# Designing a minibinder against a mycobacterial acetyltransferase

The target is an acetyltransferase from Mycobacteriaceae, possibly one domain of a longer protein. The site combines a strand near its N-terminus, the adjoining loops and one face of a helix.

Target sequence: MPNTQILAGPQVRLRPPAVEDAEALFTRIASDPEVTKYLAWRPHSGVTETRRVITTLFNVADEQTWLIEVDGEVAGLCARRRPQPYSVELGYCLARQWWGRGLMSEAVSLLLADVQPDPTVYRVTAHCHVDNAGSAGVLRRCGLTLEGRLARYGMFPNISDEPQDVLLFGKAVR

The starting binder, 80 residues long: MYVVALNLKEVDGLTEKEKKKSFEEAFKEVEYHREKAKKIKNEKDRKMALKTLDEAEELVKEIEKKGKVGVSLDIIIEEV

Predicted complex (target, then binder):
Amino acid sequence: MPNTQILAGPQVRLRPPAVEDAEALFTRIASDPEVTKYLAWRPHSGVTETRRVITTLFNVADEQTWLIEVDGEVAGLCARRRPQPYSVELGYCLARQWWGRGLMSEAVSLLLADVQPDPTVYRVTAHCHVDNAGSAGVLRRCGLTLEGRLARYGMFPNISDEPQDVLLFGKAVR
Amino acid sequence: MYVVALNLKEVDGLTEKEKKKSFEEAFKEVEYHREKAKKIKNEKDRKMALKTLDEAEELVKEIEKKGKVGVSLDIIIEEV
């Protein structure tokens, strides 16, 4: 289903990505190994790959993706998925120049606020690499609770070829 | 802080009367929320909400000018 939603807070604006965003997303996010370090995919090698992801992978099936804007600039990505009909899982990343300012916490808070009125959703989750203290901090500040450390749960190709431990965070919303 | 959620959709297959009504309803939705947003005490939140509503209104006007489809616009403004 197409994503037509805009979610706005005082510092960040979440909007649907468009193919015209490919250059900025590639330059600031998808090609940056520091941004992609804890993500499940390798840095993109060129803007053509980023354009293909925007047009073929974002907002398909149960996945919704927003571009994070800060002051009119492309600053990041965030997404929601439905791993079960009653559950929403979040994912996100932010370009390095915007780290450390509470902007990701605001973006996650916008997603949580948008999920709250949906009566079919009972819980929101996210997982992060055990060493990803920044992401864990965002999730705690947004009211998610650490539910466990999952041994060898996920692949993080920019860190290791072996499965890695993750921290699972969750919040019951009803 | 305040957040604004809006969902603007193009609606195909409408009669001319239905399209006209859809635009009237969308503009009313914007104005209702604009009056609500003016009352937000925090200046940063108020400016954000009003700017977002102005942008939504401009998008609705652009769609109306093309004359091909109607619209559906849902707006929520909440303190979180």

All structures and binding effects here are computed, and none has been tested experimentally. Each variant is built on and compared with the incumbent, the best design so far.

## V3A

Problem: What does V3A, in the binder's first strand, do to the starting design?

Solution: It is predicted to boost binding greatly and becomes the incumbent. Valine rested against target L110, whereas alanine only grazes target A8 and L110. Binder M1 now also reaches L110, so the smaller side chain may let its neighbors settle against the helix.

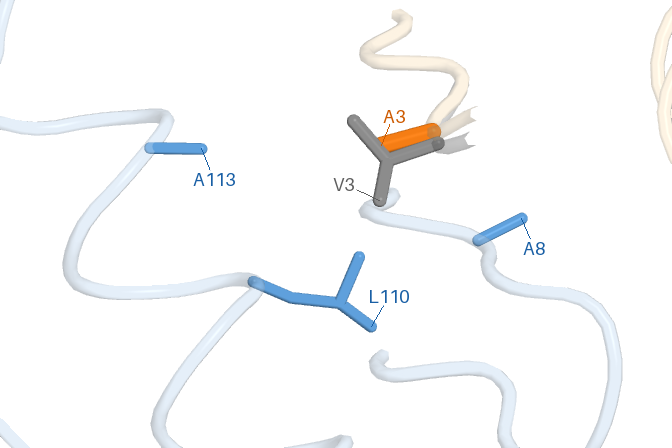
V3A near target A8, L110 and A113, with the old side chain gray, the new one orange and target residues blue. Dashes in these pictures mark polar contacts in a single prediction; the description keeps to bonds found in a majority of the models.

## M1L+V4I+E55D

Problem: How do the conservative mutations M1L+V4I+E55D fare?

Solution: Predicted binding is much weaker, and the incumbent stays. Binder M1 lay against target P10, E106 and L110, V4 made a backbone hydrogen bond with target A8, and E55 formed a salt bridge with target R13. The variant cannot be placed reliably, and no single mutation can be blamed.

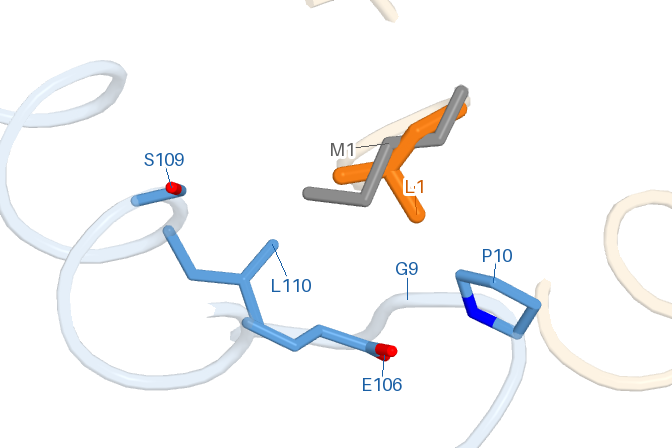
M1L beside target P10, E106 and L110.

## Y2K+A3Y+K44Q

Problem: What follows from Y2K+A3Y+K44Q?

Solution: The variant is far inferior by the score and is dropped. The new tyrosine contacts target L110 and A113, Q44 still meets target P10, and K2 remains as peripheral as Y2. Binder N7 shifts its hydrogen bond from target T4 to Q5, and binder L8 gains one to T4. The bulky ring may displace the strand, though it is not tested alone.

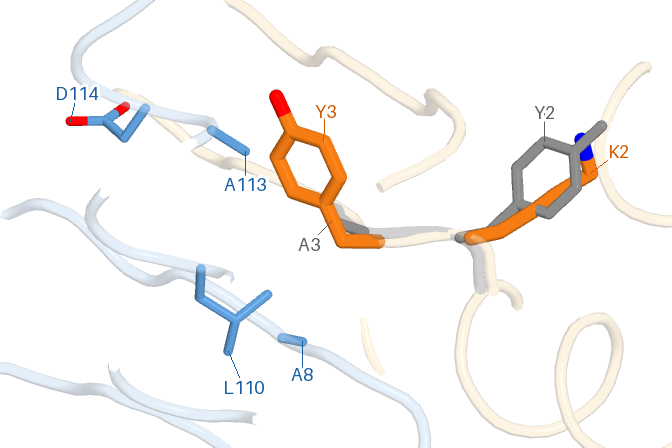
A3Y and Y2K with target A8, L110, A113 and D114.

## L8K

Problem: How does the binder's first strand respond to L8K?

Solution: Predicted affinity decreases sharply, so leucine stays. It only brushed target T4, while lysine makes a hydrogen bond there involving the backbone. These contacts do not explain the loss; perhaps leucine supports the binder's own fold.

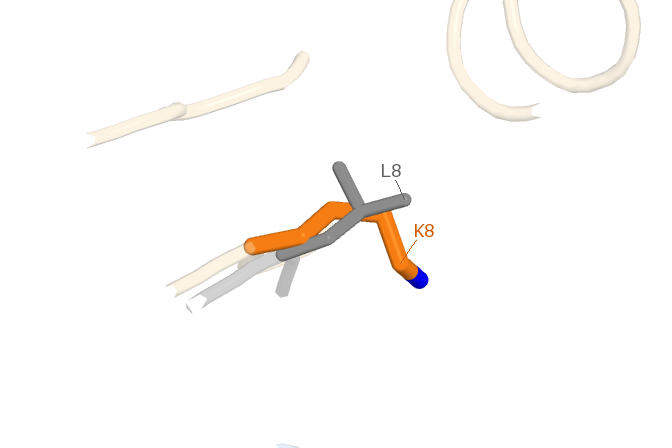
L8K, with no target residue close enough to draw.

## A5Y+N7I

Problem: What happens with A5Y+N7I, both in the first strand?

Solution: The pair is predicted to diminish binding severely and is discarded. Binder A5 sat lightly against target I6, L7 and D114, and N7 hydrogen-bonded to target T4. No dependable complex emerges. Tyrosine may be too large, and isoleucine cannot make a side-chain hydrogen bond, so either could be responsible.

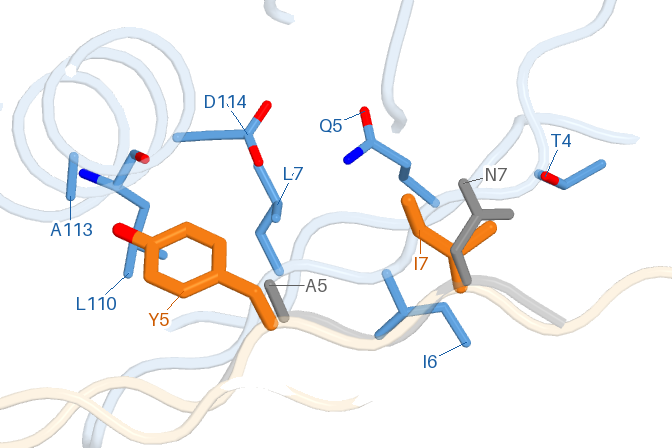
A5Y+N7I laid onto the earlier design's pose, near target T4, I6, L7 and D114.

## K44Y+M48A+T52A

Problem: What does K44Y+M48A+T52A do in the binder's second helix?

Solution: It is predicted to be very harmful, and the incumbent stands. Binder K44, M48 and T52 together covered target A8, G9 and P10. The variant's binding position is uncertain, plausibly because two alanines remove much of that cover, although the tyrosine may contribute.

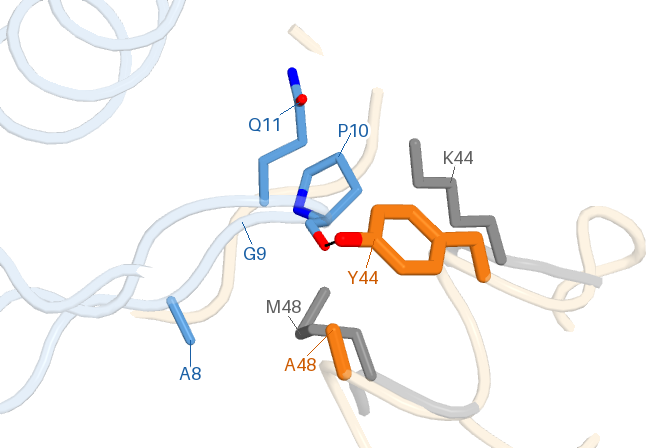
M48A and K44Y by target A8, G9, P10 and Q11.

## L6A+K44F

Problem: How does L6A+K44F compare with the incumbent?

Solution: Predicted binding is far weaker, and neither mutation is kept. Binder L6 met target I6 through both backbone hydrogen bonding and side-chain contact, while K44 leaned on target P10. With both changed, the model finds no convincing arrangement.

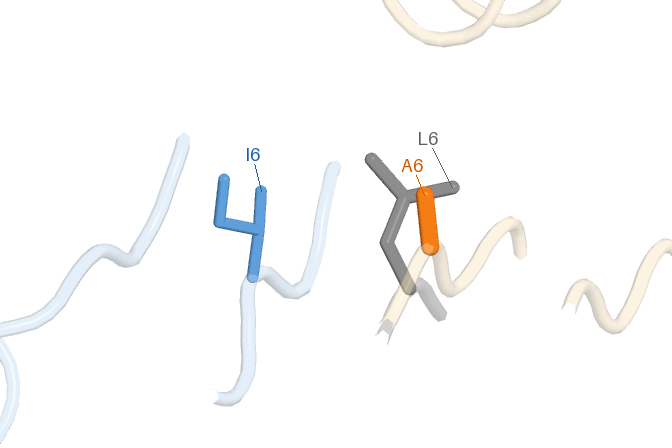
L6A laid onto the earlier design's pose, beside target I6.

## K44S

Problem: What is the effect of K44S alone?

Solution: Predicted affinity decreases, and lysine is retained. Lysine lay against target P10, which serine hardly reaches. Its long hydrocarbon stem probably gives the proline ring a nonpolar partner that serine cannot supply.

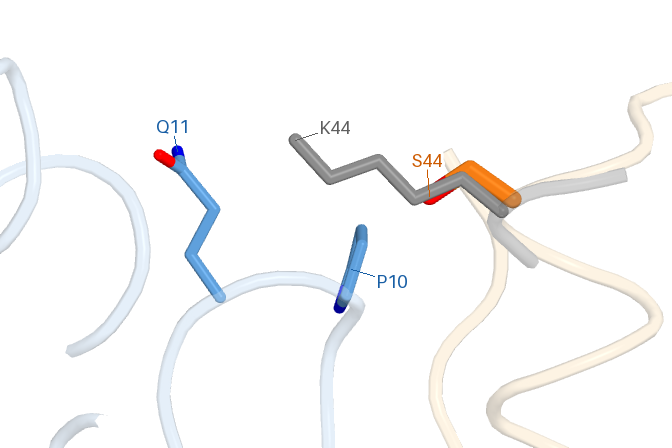
K44S next to target P10 and Q11.

## L6A

Problem: And what does L6A do by itself?

Solution: It is predicted to diminish binding greatly and is rejected. The well-defined complex is lost, even without K44F. Alanine could still make the backbone hydrogen bond to target I6, so leucine's hydrophobic bulk seems to matter, against I6 or within the binder.

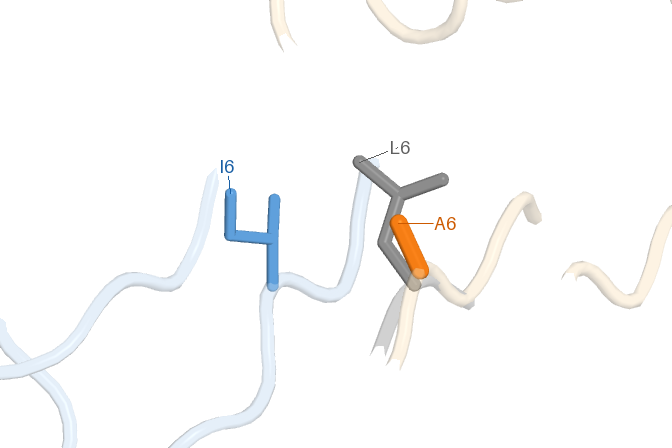
L6A opposite target I6.

## N7D+H33N+V80I

Problem: What comes of N7D+H33N+V80I?

Solution: Predicted binding is stronger, making this the new incumbent. Binder D7 keeps the hydrogen bond to target T4 and adds close contact with T4 and Q5. In the second strand, V80 reached target A113, whereas the larger I80 spans S109, L110 and A113. Binder position 33 has no lasting target contact either way, and T52 loses target A8. Broader coverage may explain the gain, but the credit is shared.

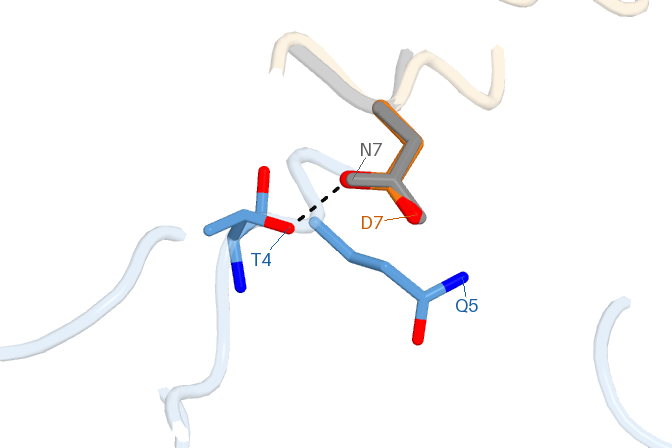
N7D with target T4 and Q5.

## D45M+M48L+E55Q

Problem: How does the second helix take D45M+M48L+E55Q?

Solution: The variant is much inferior by the score and is set aside. Binder D45 skimmed target P10, M48 covered target A8 through P10, and E55 paired with target R13. No trustworthy placement remains. Branched leucine may follow the loop less well than flexible methionine, but two charges also disappear.

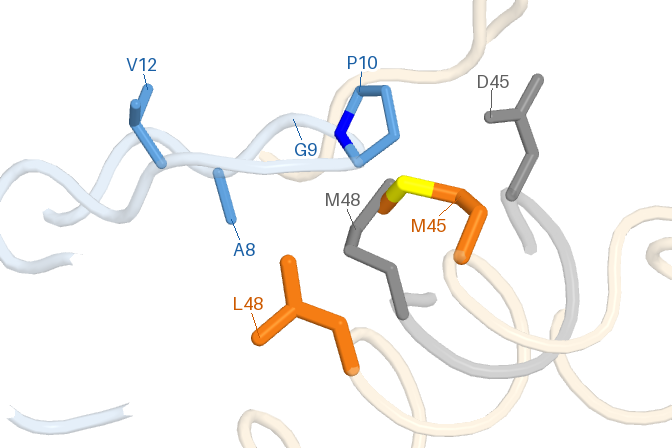
M48L and D45M near target A8, G9 and P10.

## V4K+L6D+L8N

Problem: What results from V4K+L6D+L8N in the first strand?

Solution: Predicted affinity decreases steeply, leaving the incumbent in place. Binder V4 and L6 made backbone bonds to target A8 and I6, and L8 lay near target T4. The variant has no reliable docking position. Valine and leucine suit strands better than aspartate and asparagine, so the pairing edge itself may suffer.

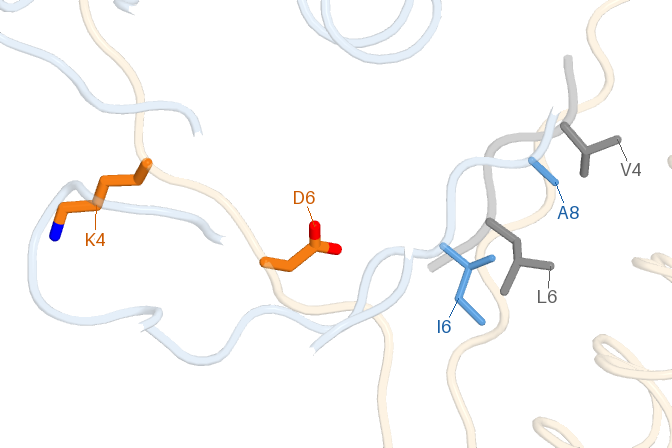
V4K and L6D laid onto the earlier design's pose, by target I6 and A8.

## A3V

Problem: What happens when A3V restores the original residue?

Solution: The reversal is predicted to be harmful, so alanine stays. Valine regains firm contact with target L110, but binder I80 loses its own. As in the first variant, valine appears to keep a neighbor away from that leucine.

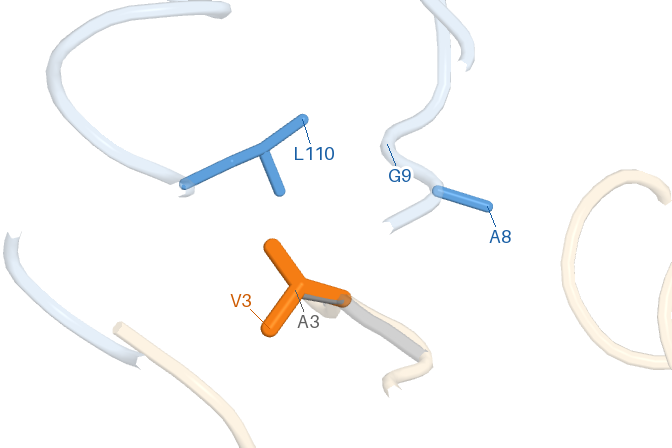
A3V with target A8, G9 and L110.

## L6F+D7E+M48Q

Problem: How does L6F+D7E+M48Q turn out?

Solution: Predicted binding is much weaker, and the variant is dropped. Binder L6 engaged target I6, D7 bonded to target T4, and M48 covered target A8 through P10. The model cannot settle on a complex. A bigger ring, a longer acid or a more polar loop cover could each be at fault.

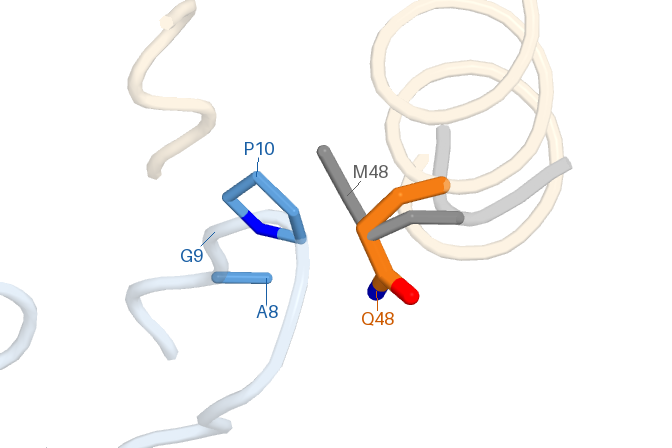
M48Q beside target A8, G9 and P10.

## A3V+A5L

Problem: What does A3V do when combined with A5L?

Solution: A3V+A5L is predicted to boost binding and becomes the incumbent. Binder A5 made only glancing contacts, whereas L5 nestles against target L7 and A113, and V3 meets target L110. Binder L8 gains a backbone bond with target T4 and T52 regains target A8, while D7 loosens against T4 and I80 leaves L110. Since A3V alone was unfavorable, the gain points to leucine, which probably fills a hydrophobic gap between the target's strand and helix.

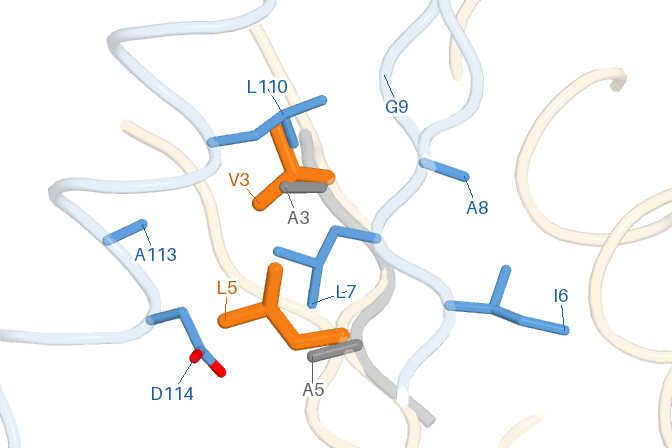
A5L and A3V among target L7, A8, L110 and A113.

## L59Q

Problem: What does L59Q change in the second helix?

Solution: It is predicted to be harmless but no help, so the incumbent remains. Leucine's faint contact with target I6 disappears. Binder D7 draws closer to target T4, while L8 loses its backbone bond and T52 its contact with target A8. Position 59 seems peripheral enough to accept a polar residue.

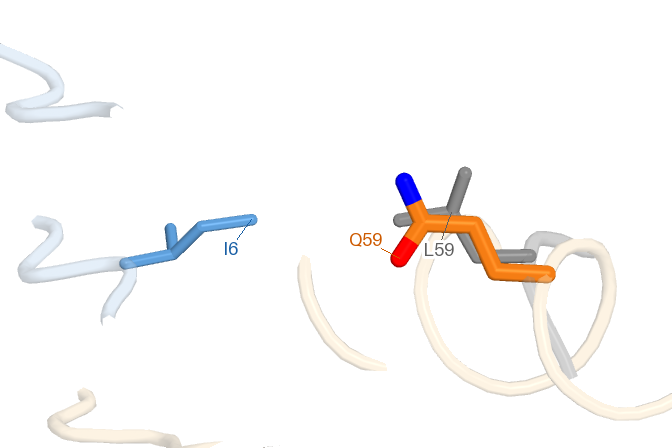
L59Q near target I6.

## E55D

Problem: What is the effect of E55D on its own?

Solution: Predicted affinity is essentially unchanged, and glutamate stays. The shorter aspartate gives up the salt bridge and scarcely reaches target R13, while binder D7 gains contact with target T4. The bridge therefore looks dispensable here.

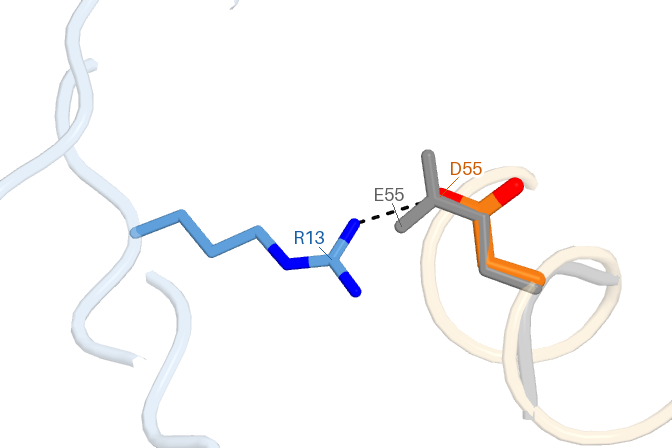
E55D facing target R13.

## L5K+L6D

Problem: How do the adjacent charges of L5K+L6D fare?

Solution: They are predicted to be very harmful and are not kept. Binder L5 contacted target L7 and A113, and L6 paired with target I6. No credible complex is found, probably because charged groups are costly to bury against these nonpolar residues.

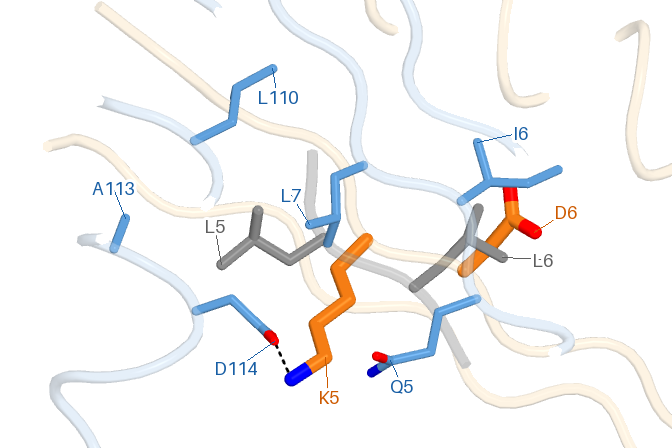
L5K+L6D with target I6, L7, L110 and A113.

## What this target wants

The best design carries A5L+N7D+H33N+V80I relative to the start, with position 3 back at valine. Its modelled interface is confident, and its predicted binding is much stronger than the starting design's.

Final sequence: MYVVLLDLKEVDGLTEKEKKKSFEEAFKEVEYNREKAKKIKNEKDRKMALKTLDEAEELVKEIEKKGKVGVSLDIIIEEI

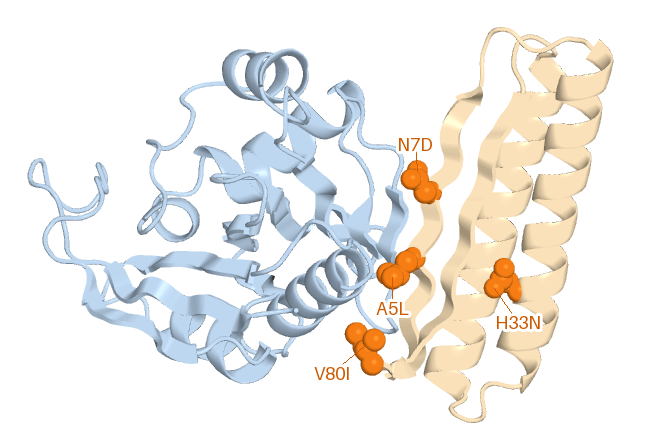
The final complex, with the target pale blue, the binder pale orange and side chains that differ from the start as orange spheres.

The predictions favor a binder that pairs edge to edge with the target's N-terminal strand. Binder V4, L6 and L8 make backbone hydrogen bonds with target A8, I6 and T4. Leucine is preferred at 6 and 8, where alanine and lysine, respectively, each carry a large predicted cost. At binder position 7, a short polar side chain such as aspartate bonds to target T4.

Toward the target's helix, the models favor medium-sized hydrophobic residues: binder L5 against target L7 and A113, I80 against target S109 and A113, and M1 against target P10 and E106. Binder position 3, facing target L110, suits a small side chain. Alanine beats valine when position 5 is alanine, but is untested alongside L5.

Over the target's A8 to P10 stretch, the best design keeps the long side chains of binder K44 and M48, although M48 is never changed alone. The E55 salt bridge and L59 appear optional. The predictions argue against shortening binder L6 or K44 and against putting charges in place of the first strand's leucines. Aromatic rings at binder positions 3, 5 and 6 also look risky, though they are tried only in combination.